Side-Chain Requirements for a Minibinder to EutR

A surface that mixes arginines with exposed hydrophobic groups poses a double problem: a partner must cover the nonpolar patches without leaving nearby charges stripped of water and unpaired. Such a site occurs on EutR, a helix-turn-helix transcriptional activator from Gammaproteobacteria, approached here with a 71-residue minibinder. Every structure described, and every gain, loss or absence of effect, is estimated by computation and not measured.

Target sequence: MLAMGTMLEEAQPMVSAESVSHQSYRRLLAQAREYVLENSAEPLTVLDLCQQLYVSRRTLQNAFHAILGIGPNAWLKRIRLNAVRRELISPWSERETVKEAAMQWGFWHLGQFATDYQQLFAEKPSMTLHHRLRQWV

Starting binder sequence: MSEEAEEIMEELLEEVIQIAKKIAKKLGKYSPMAEFFISEVKRAAKKGQYFPIMTAYEILKDVVEKYEKEQ

Predicted starting complex, target first:
Amino acid sequence: MLAMGTMLEEAQPMVSAESVSHQSYRRLLAQAREYVLENSAEPLTVLDLCQQLYVSRRTLQNAFHAILGIGPNAWLKRIRLNAVRRELISPWSERETVKEAAMQWGFWHLGQFATDYQQLFAEKPSMTLHHRLRQWV
Amino acid sequence: MSEEAEEIMEELLEEVIQIAKKIAKKLGKYSPMAEFFISEVKRAAKKGQYFPIMTAYEILKDVVEKYEKEQ
Repeated sequence: MLAMGTMLEEAQPMVSAESVSHQSYRRLLAQAREYVLENSAEPLTVLDLCQQLYVSRRTLQNAFHAILGIGPNAWLKRIRLNAVRRELISPWSERETVKEAAMQWGFWHLGQFATDYQQLFAEKPSMTLHHRLRQWV
Repeated sequence: MSEEAEEIMEELLEEVIQIAKKIAKKLGKYSPMAEFFISEVKRAAKKGQYFPIMTAYEILKDVVEKYEKEQ
């Protein structure tokens, strides 16, 4: 979200970009997104994407940078932040603390996590948990 | 954001709104949640923020799936 919008807006569009390359990269990104959505219960790595999509790390990096303006590691970090948000706000979640949810998804430095989370979602993680506890039965 | 990224975001926004309307109409106890996420995703789309829309999609999809399982 924030990284995508900010980074993509700073890049000058390539006037002579190859149409075939962009079609391939868009397909790869759609496949990556589909895979992440189907496997949303666990943290995924760049290696997982490479193996699932049958591409090298270089190809994956090229596709992500060309279309989204960020690399696959940065993209997967945002997926993990998204997963924390899902746990904090979901009506069936058994997570009672921000710390436990963040650590489950690989965020060990909670100050930095909170900053990154707020940057992405425009809301503190504690407020997201408050919404669950206040708004859904 | 690139034109491709905007198209991806707008497709997801459309799906979220469709799911939320289904929930509001058929799953009344979740109607406040659906209305909350409709507001959030429209705000996120105005700011070019893809990931809050993705979160809403995953949560609302799970609500529909759990409701259909209970039927």

In the starting model, the binder's first helix lies by the target's His22, Arg26 and Ile67, and its second by Ile89, Pro91 and Trp136. The third runs from the target's Leu120 and Phe121, past Asn82 and Arg86, to Trp92. All mutations are in the binder, and each mutant is built on and compared with the current lead, initially the starting design.

1. The first mutant has phenylalanine in place of Ala5, which grazes the target's Ile67 and Leu68, and glutamine in place of Arg43, which has no regular partner. Predicted binding is weaker, and the pair is dropped. No reliable arrangement of the complex emerges. The ring may be too large for the space around the alanine, although losing the arginine could also matter.

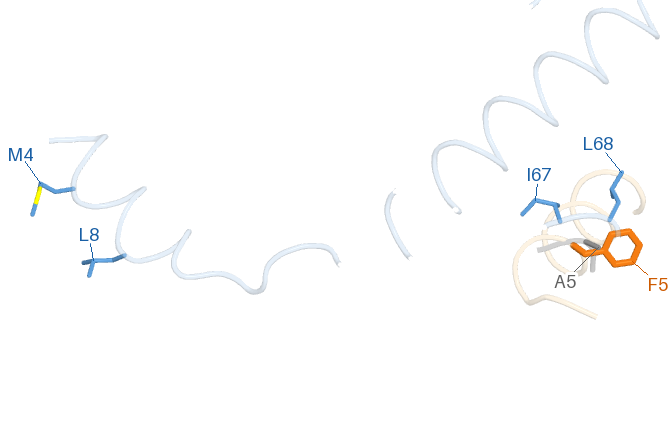
Phenylalanine in place of Ala5 near the target's Ile67 and Leu68, with the old side chain gray, the new one orange and target residues blue. Dashes in these pictures mark polar contacts in a single prediction; the text follows the consensus of the predictions, so the two can differ.

2. Valine is put in place of Gln49, a loop residue in faint contact with the target's Leu120. The predicted effect is negative, so the starting design stays. The binder can no longer be placed with confidence; perhaps a short side chain branched close to the backbone suits this loop poorly.

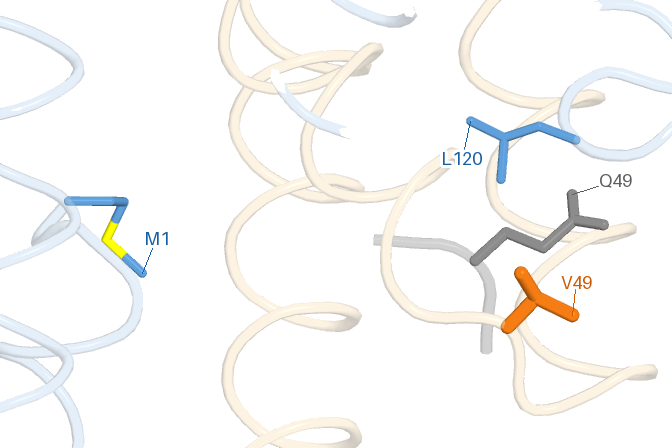
Valine in place of Gln49, with the target's Met1 and Leu120.

3. Helix 1 receives aspartate in place of Glu4 and leucine in place of Ile8. The glutamate hydrogen-bonds to the target's His22 and rests against Arg26 and Ile67, while the isoleucine skims Arg33. Predicted binding is stronger, and this mutant becomes the current lead. Asp4 keeps the hydrogen bond and forms a salt bridge with Arg26, Leu8 has no consistent partner, and the binder's Tyr50 gains a hydrogen bond to the target's Arg33. The added polar contacts may explain the gain, but neither mutation can be credited alone.

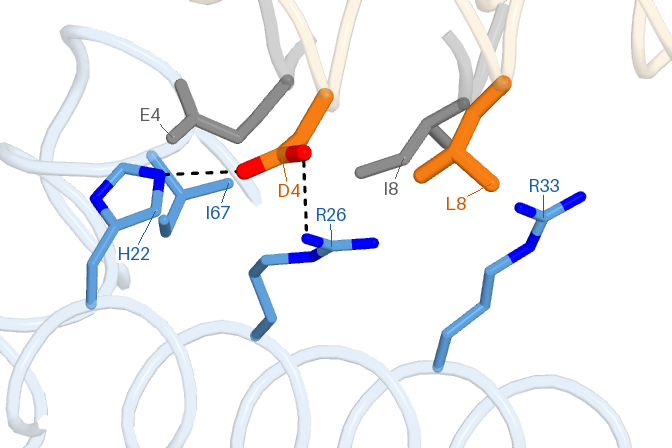
Aspartate in place of Glu4 and leucine in place of Ile8, with the target's His22, Arg26, Arg33 and Ile67.

4. Next come methionine in place of Gln49, which brushes the target's Gln119 and Leu120, and histidine in place of Lys66, which lies against Trp92. The predicted effect is positive, and both are carried forward. Met49 reaches the target's Phe121 and Ala122, His66 stays on Trp92, and the binder's Phe51 adds contact with the target's Asn82. A flexible nonpolar chain plausibly covers this patch better than an amide, though the histidine may contribute.

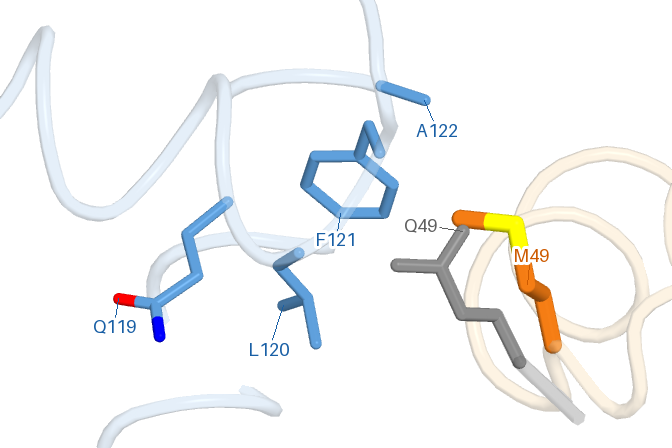
Methionine in place of Gln49, beside target residues Gln119 to Ala122.

5. This mutant carries glutamine in place of Glu40 and tyrosine in place of Met49. The glutamate forms a salt bridge with the target's Arg85, close to the like-charged Glu123; the methionine covers Phe121 and Ala122. Predicted binding is much weaker, and the current lead stands. The complex has no dependable model, but removing the charge that pairs with Arg85 and forcing a rigid ring into the loop are both possible causes.

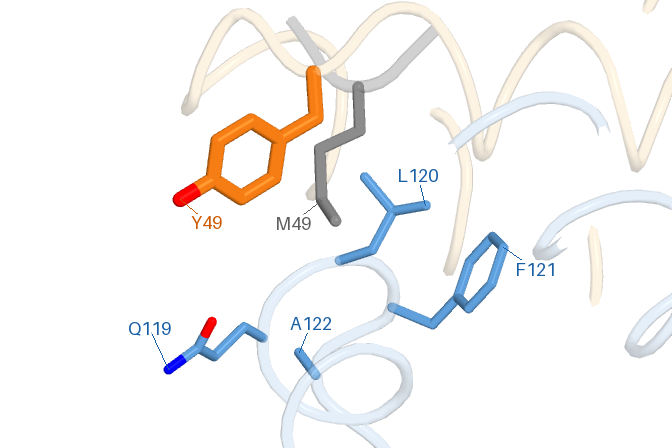
Tyrosine in place of Met49, beside target residues Gln119 to Ala122.

6. Glutamate returns in place of Asp4, which engages the target's His22, Arg26 and Ile67, together with arginine in place of Pro32, which just reaches Gln135 and Trp136. The predicted effect is about neutral, and neither is adopted. Glu4 keeps the salt bridge to Arg26 and touches His22 without the hydrogen bond, while Arg32 leans on Gln135. Either acid therefore seems acceptable at position 4, which cautions against crediting aspartate alone for mutant 3.

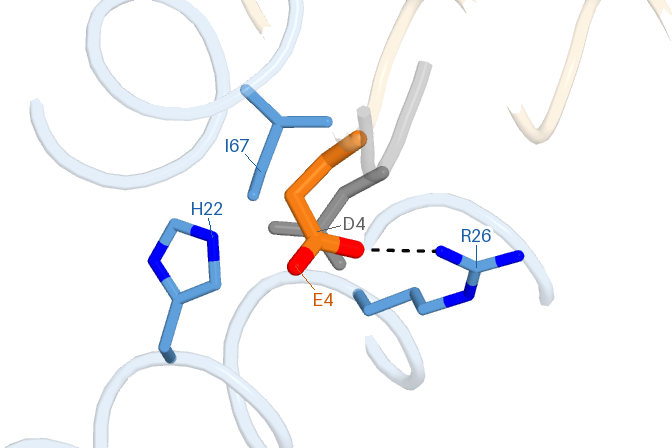
Glutamate in place of Asp4, with the target's His22, Arg26 and Ile67.

7. Two amides are introduced: asparagine in place of Asp4, the partner of the target's His22 and Arg26, and glutamine in place of Phe37, which sits against Ile89. Predicted binding is weaker, so both are discarded. Asn4 offers Arg26 a hydrogen bond instead of a salt bridge and no longer bonds to His22. Gln37 finds no lasting contact, and the binder's Met33 leaves the target's Pro91. The loss of charge, of nonpolar cover, or of both is the likely cost.

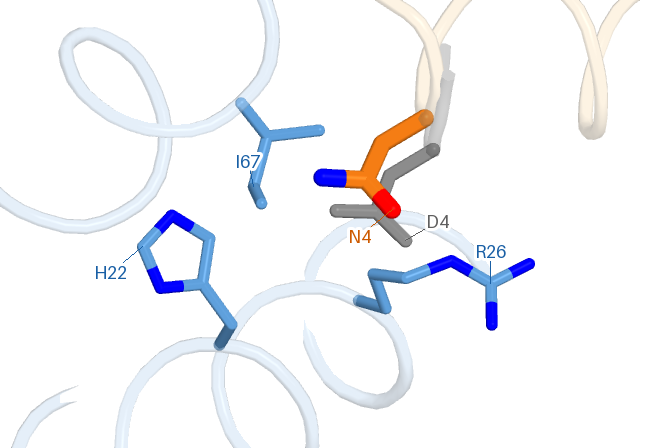
Asparagine in place of Asp4, with the target's His22, Arg26 and Ile67.

8. Valine in place of Leu8 is combined with isoleucine in place of Leu12. Both leucines touch the target only lightly, the first at Arg26 and Ile67, the second at Arg33. The predicted effect is strongly negative, leaving the current lead as it is. No trustworthy binding geometry is found, and such slight contacts do not explain why. Both replacements are β-branched and may disturb the binder's own helix or core.

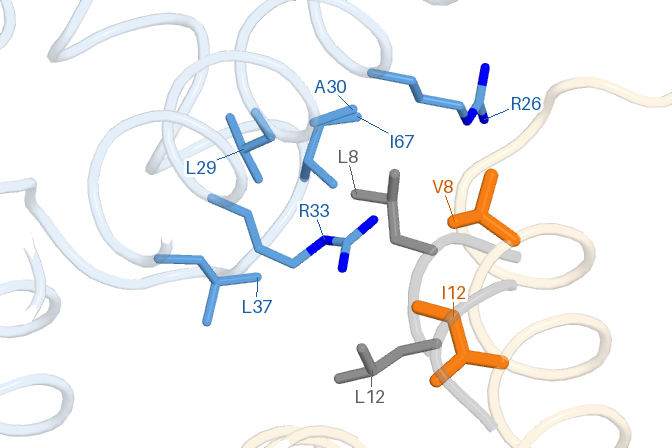
Valine in place of Leu8 and isoleucine in place of Leu12, near the target's Arg26, Arg33 and Ile67.

9. Phenylalanine in place of Tyr30 removes the hydroxyl from a ring at the edge of the target's Trp92. Predicted binding is essentially unchanged, and tyrosine is retained. The new ring makes only glancing contact with the target's Trp136, suggesting that the hydroxyl contributes little.

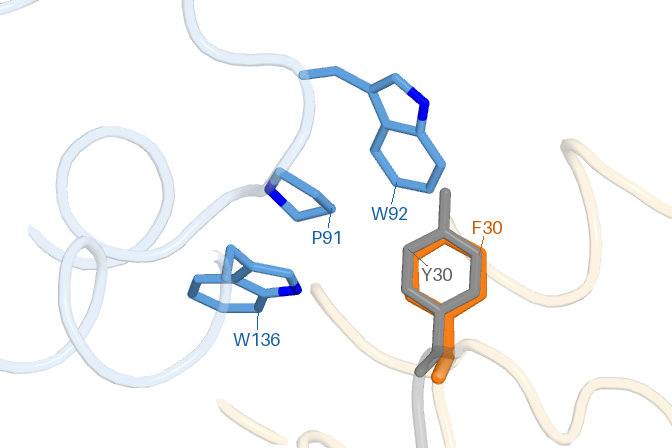
Phenylalanine in place of Tyr30, with the target's Pro91, Trp92 and Trp136.

10. Helix 3 takes leucine in place of Met54, which nestles against the target's Leu37 and Ile79. With this single mutation predicted binding is stronger, giving a new current lead. Leu54 lies against the target's Asn82 instead. The exchange of contacts does not itself explain the gain, but leucine has fewer rotatable bonds and may lose less freedom on binding.

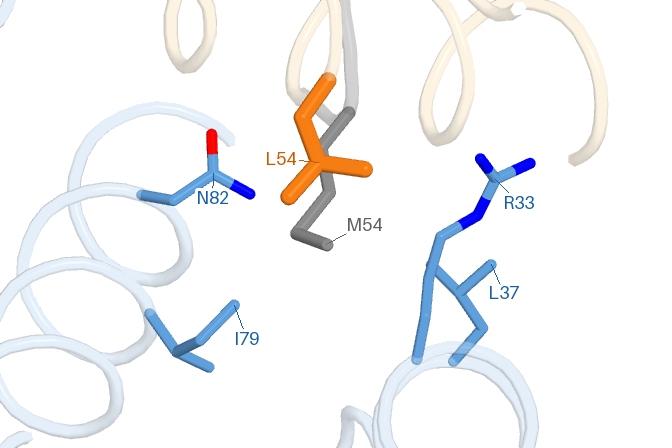
Leucine in place of Met54, with the target's Leu37, Ile79 and Asn82.

11. Glutamine in place of Glu15, which is salt-bridged to the target's Arg33, accompanies threonine in place of Leu54, which adjoins Asn82. The predicted effect is large and negative, and the mutant is set aside. Its position on the target is uncertain. Glutamine cannot balance the arginine's charge, and threonine is smaller, more polar and less suited to a helix than leucine; either could be responsible.

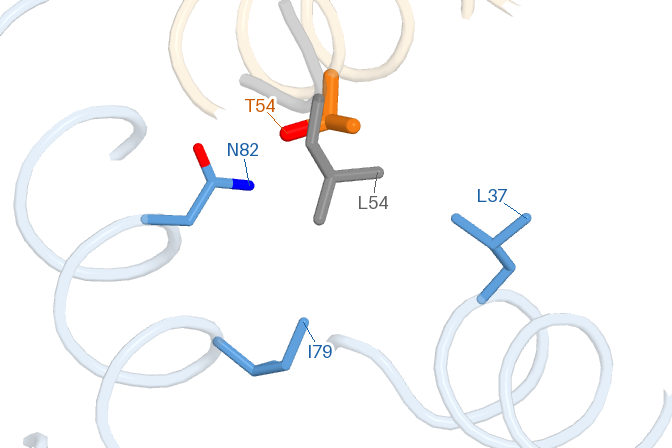
Threonine in place of Leu54, with the target's Leu37, Ile79 and Asn82.

12. Here histidine stands in place of Met49, which covers the target's Phe121 and Ala122, and aspartate in place of Tyr57, which contacts Leu37. Predicted binding is far weaker, and neither is kept. Asp57 forms a salt bridge with the target's Arg33, but His49 has no stable partner and the binder's Lys61 comes close to that same arginine. The binder's Phe51 loses the target's Phe121, Leu54 loses Asn82, and Thr55 loses its backbone hydrogen bond to Asn82. The new ion pair apparently cannot offset this loosening of helix 3.

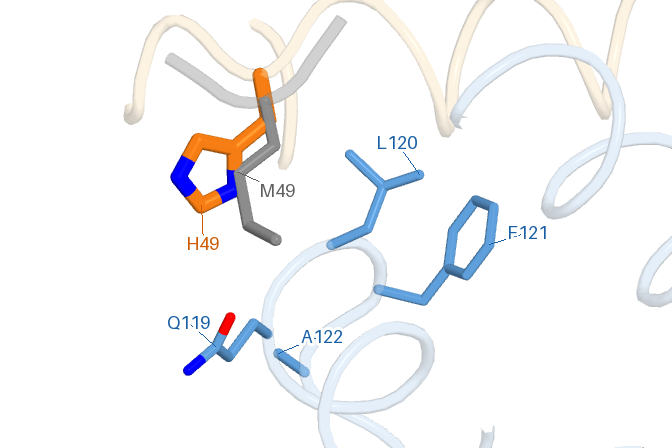
Histidine in place of Met49, beside target residues Gln119 to Ala122.

13. The mutations are glutamine in place of Leu12, marginally in touch with the target's Arg33, and leucine in place of Phe37, the neighbor of Ile89. The predicted effect is sharply negative, so the current lead is unchanged. Neither new residue holds a contact, and the binder shifts: its Glu7 and Leu8 part from the target's Arg26, and its Phe51 from Asn82. Leucine may be too small to replace the ring, or Leu12 may support the binder's fold.

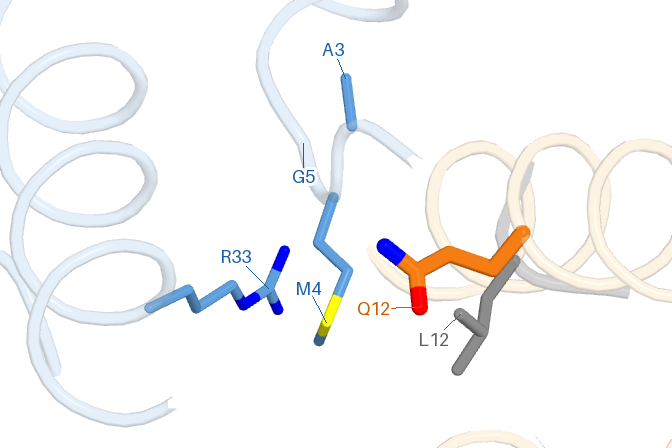
Glutamine in place of Leu12, with the target's Ala3, Met4, Gly5 and Arg33.

14. Glutamate is placed in helix 3 in place of Thr55, with glutamine in place of Val63. The threonine hydrogen-bonds to the target's Asn82 and abuts Arg85 and Arg86; the valine meets Trp92. Predicted binding is much weaker, and both are rejected. The models give no convincing complex. Despite the nearby arginines, glutamate may be too long for this spot, while glutamine offers Trp92 a less hydrophobic surface.

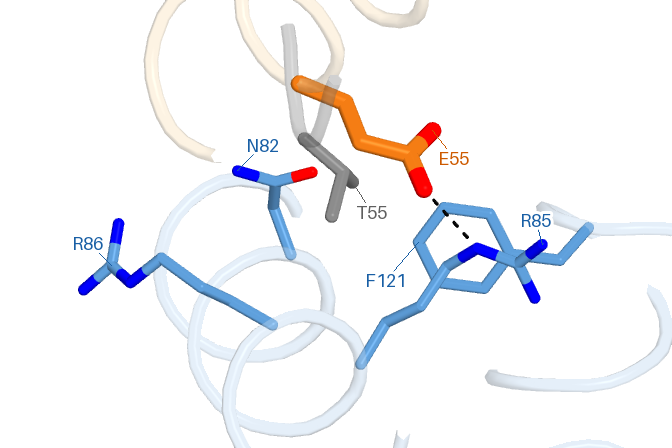
Glutamate in place of Thr55, with the target's Asn82, Arg85, Arg86 and Phe121.

15. Two side chains are made smaller, with aspartate in place of Glu40, the partner of the target's Arg85, and leucine in place of Phe51, which sits among Arg78, Ile79, Asn82, Leu120 and Phe121. The predicted effect is heavily negative, and the current lead remains. Again the binder cannot be reliably positioned. Leucine may underfill the pocket and aspartate may fall short of Arg85, but their effects cannot be separated.

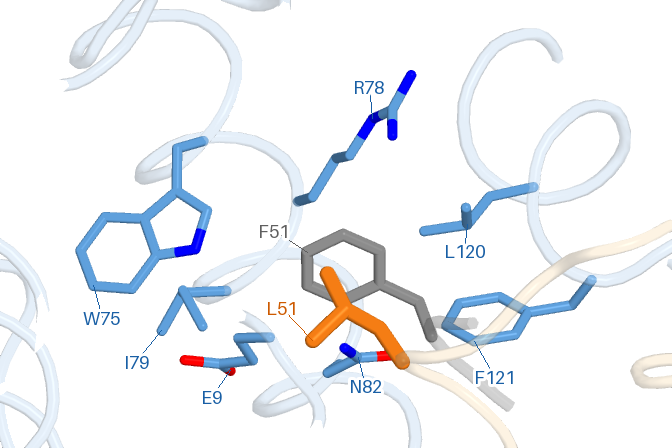
Leucine in place of Phe51, among the target's Arg78, Ile79, Asn82, Leu120 and Phe121.

16. Arginine in place of Tyr57, which touches the target's Leu37, is paired with methionine in place of Ile59, which touches Arg86 and Ser90. Predicted binding is stronger, and the mutant becomes the current lead. Met59 extends to the target's Ile89 as well. The binder's Met33 and Asp62 gain contact with Trp92, and its Leu54 with Leu37, although its Ser2 loses a hydrogen bond to the Ile67 backbone. Arg57 lies near the like-charged Arg33 of the target, so improved packing is a likelier explanation than electrostatics, though neither mutation is tested alone.

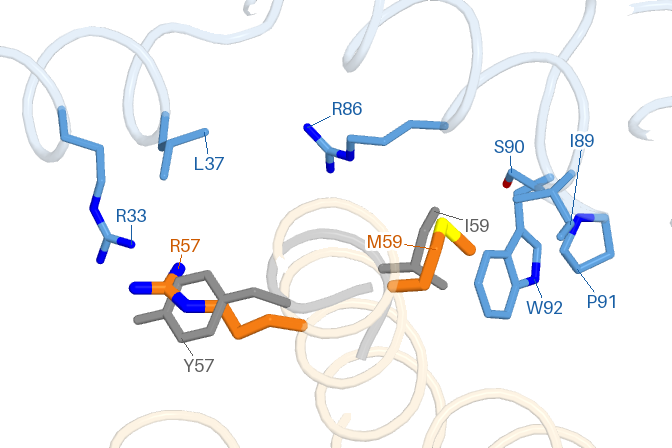
Arginine in place of Tyr57 and methionine in place of Ile59, with the target's Arg33, Leu37, Arg86, Ile89 and Ser90.

Mutant 16 is the best design overall, with a confidently modelled interface and predicted binding far stronger than at the start. It carries Asp4, Leu8, Met49, Leu54, Arg57, Met59 and His66.

Final binder sequence: MSEDAEELMEELLEEVIQIAKKIAKKLGKYSPMAEFFISEVKRAAKKGMYFPILTAREMLKDVVEHYEKEQ

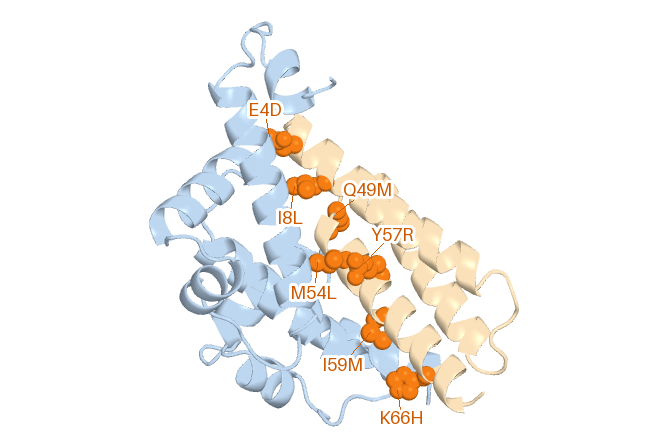
The final complex, with the target pale blue, the binder pale orange and side chains that differ from the start as orange spheres.

The predictions favor a binder with a well-fitted, largely nonpolar center. Its Phe51 fills the pocket by the target's Ile79, Leu120 and Phe121, its flexible Met49 covers Phe121 and Ala122, and its small polar Thr55 hydrogen-bonds to Asn82. Leucine at binder position 54, by the target's Leu37 and Asn82, is the only improvement shown in isolation. The target's patch of Ile89, Pro91, Trp92 and Trp136 appears to call for aromatic and aliphatic cover, supplied by the binder's Met33, Phe36, Phe37, Met59 and Val63.

Around this center, the models favor acids facing the target's arginines: binder positions 4, 7 and 11 for Arg26, 15 for Arg33, 40 for Arg85 and 62 for Arg86. Charge matching is not sufficient, however, since mutants with new acids at 55 or 57 fare poorly. The predictions also argue against valine at 49 and, less certainly because the mutations come in pairs, against rings at 5 or 49, smaller residues at 37 or 51, threonine at 54, neutralizing the paired acids, and β-branched or polar replacements for the leucines at 8 and 12.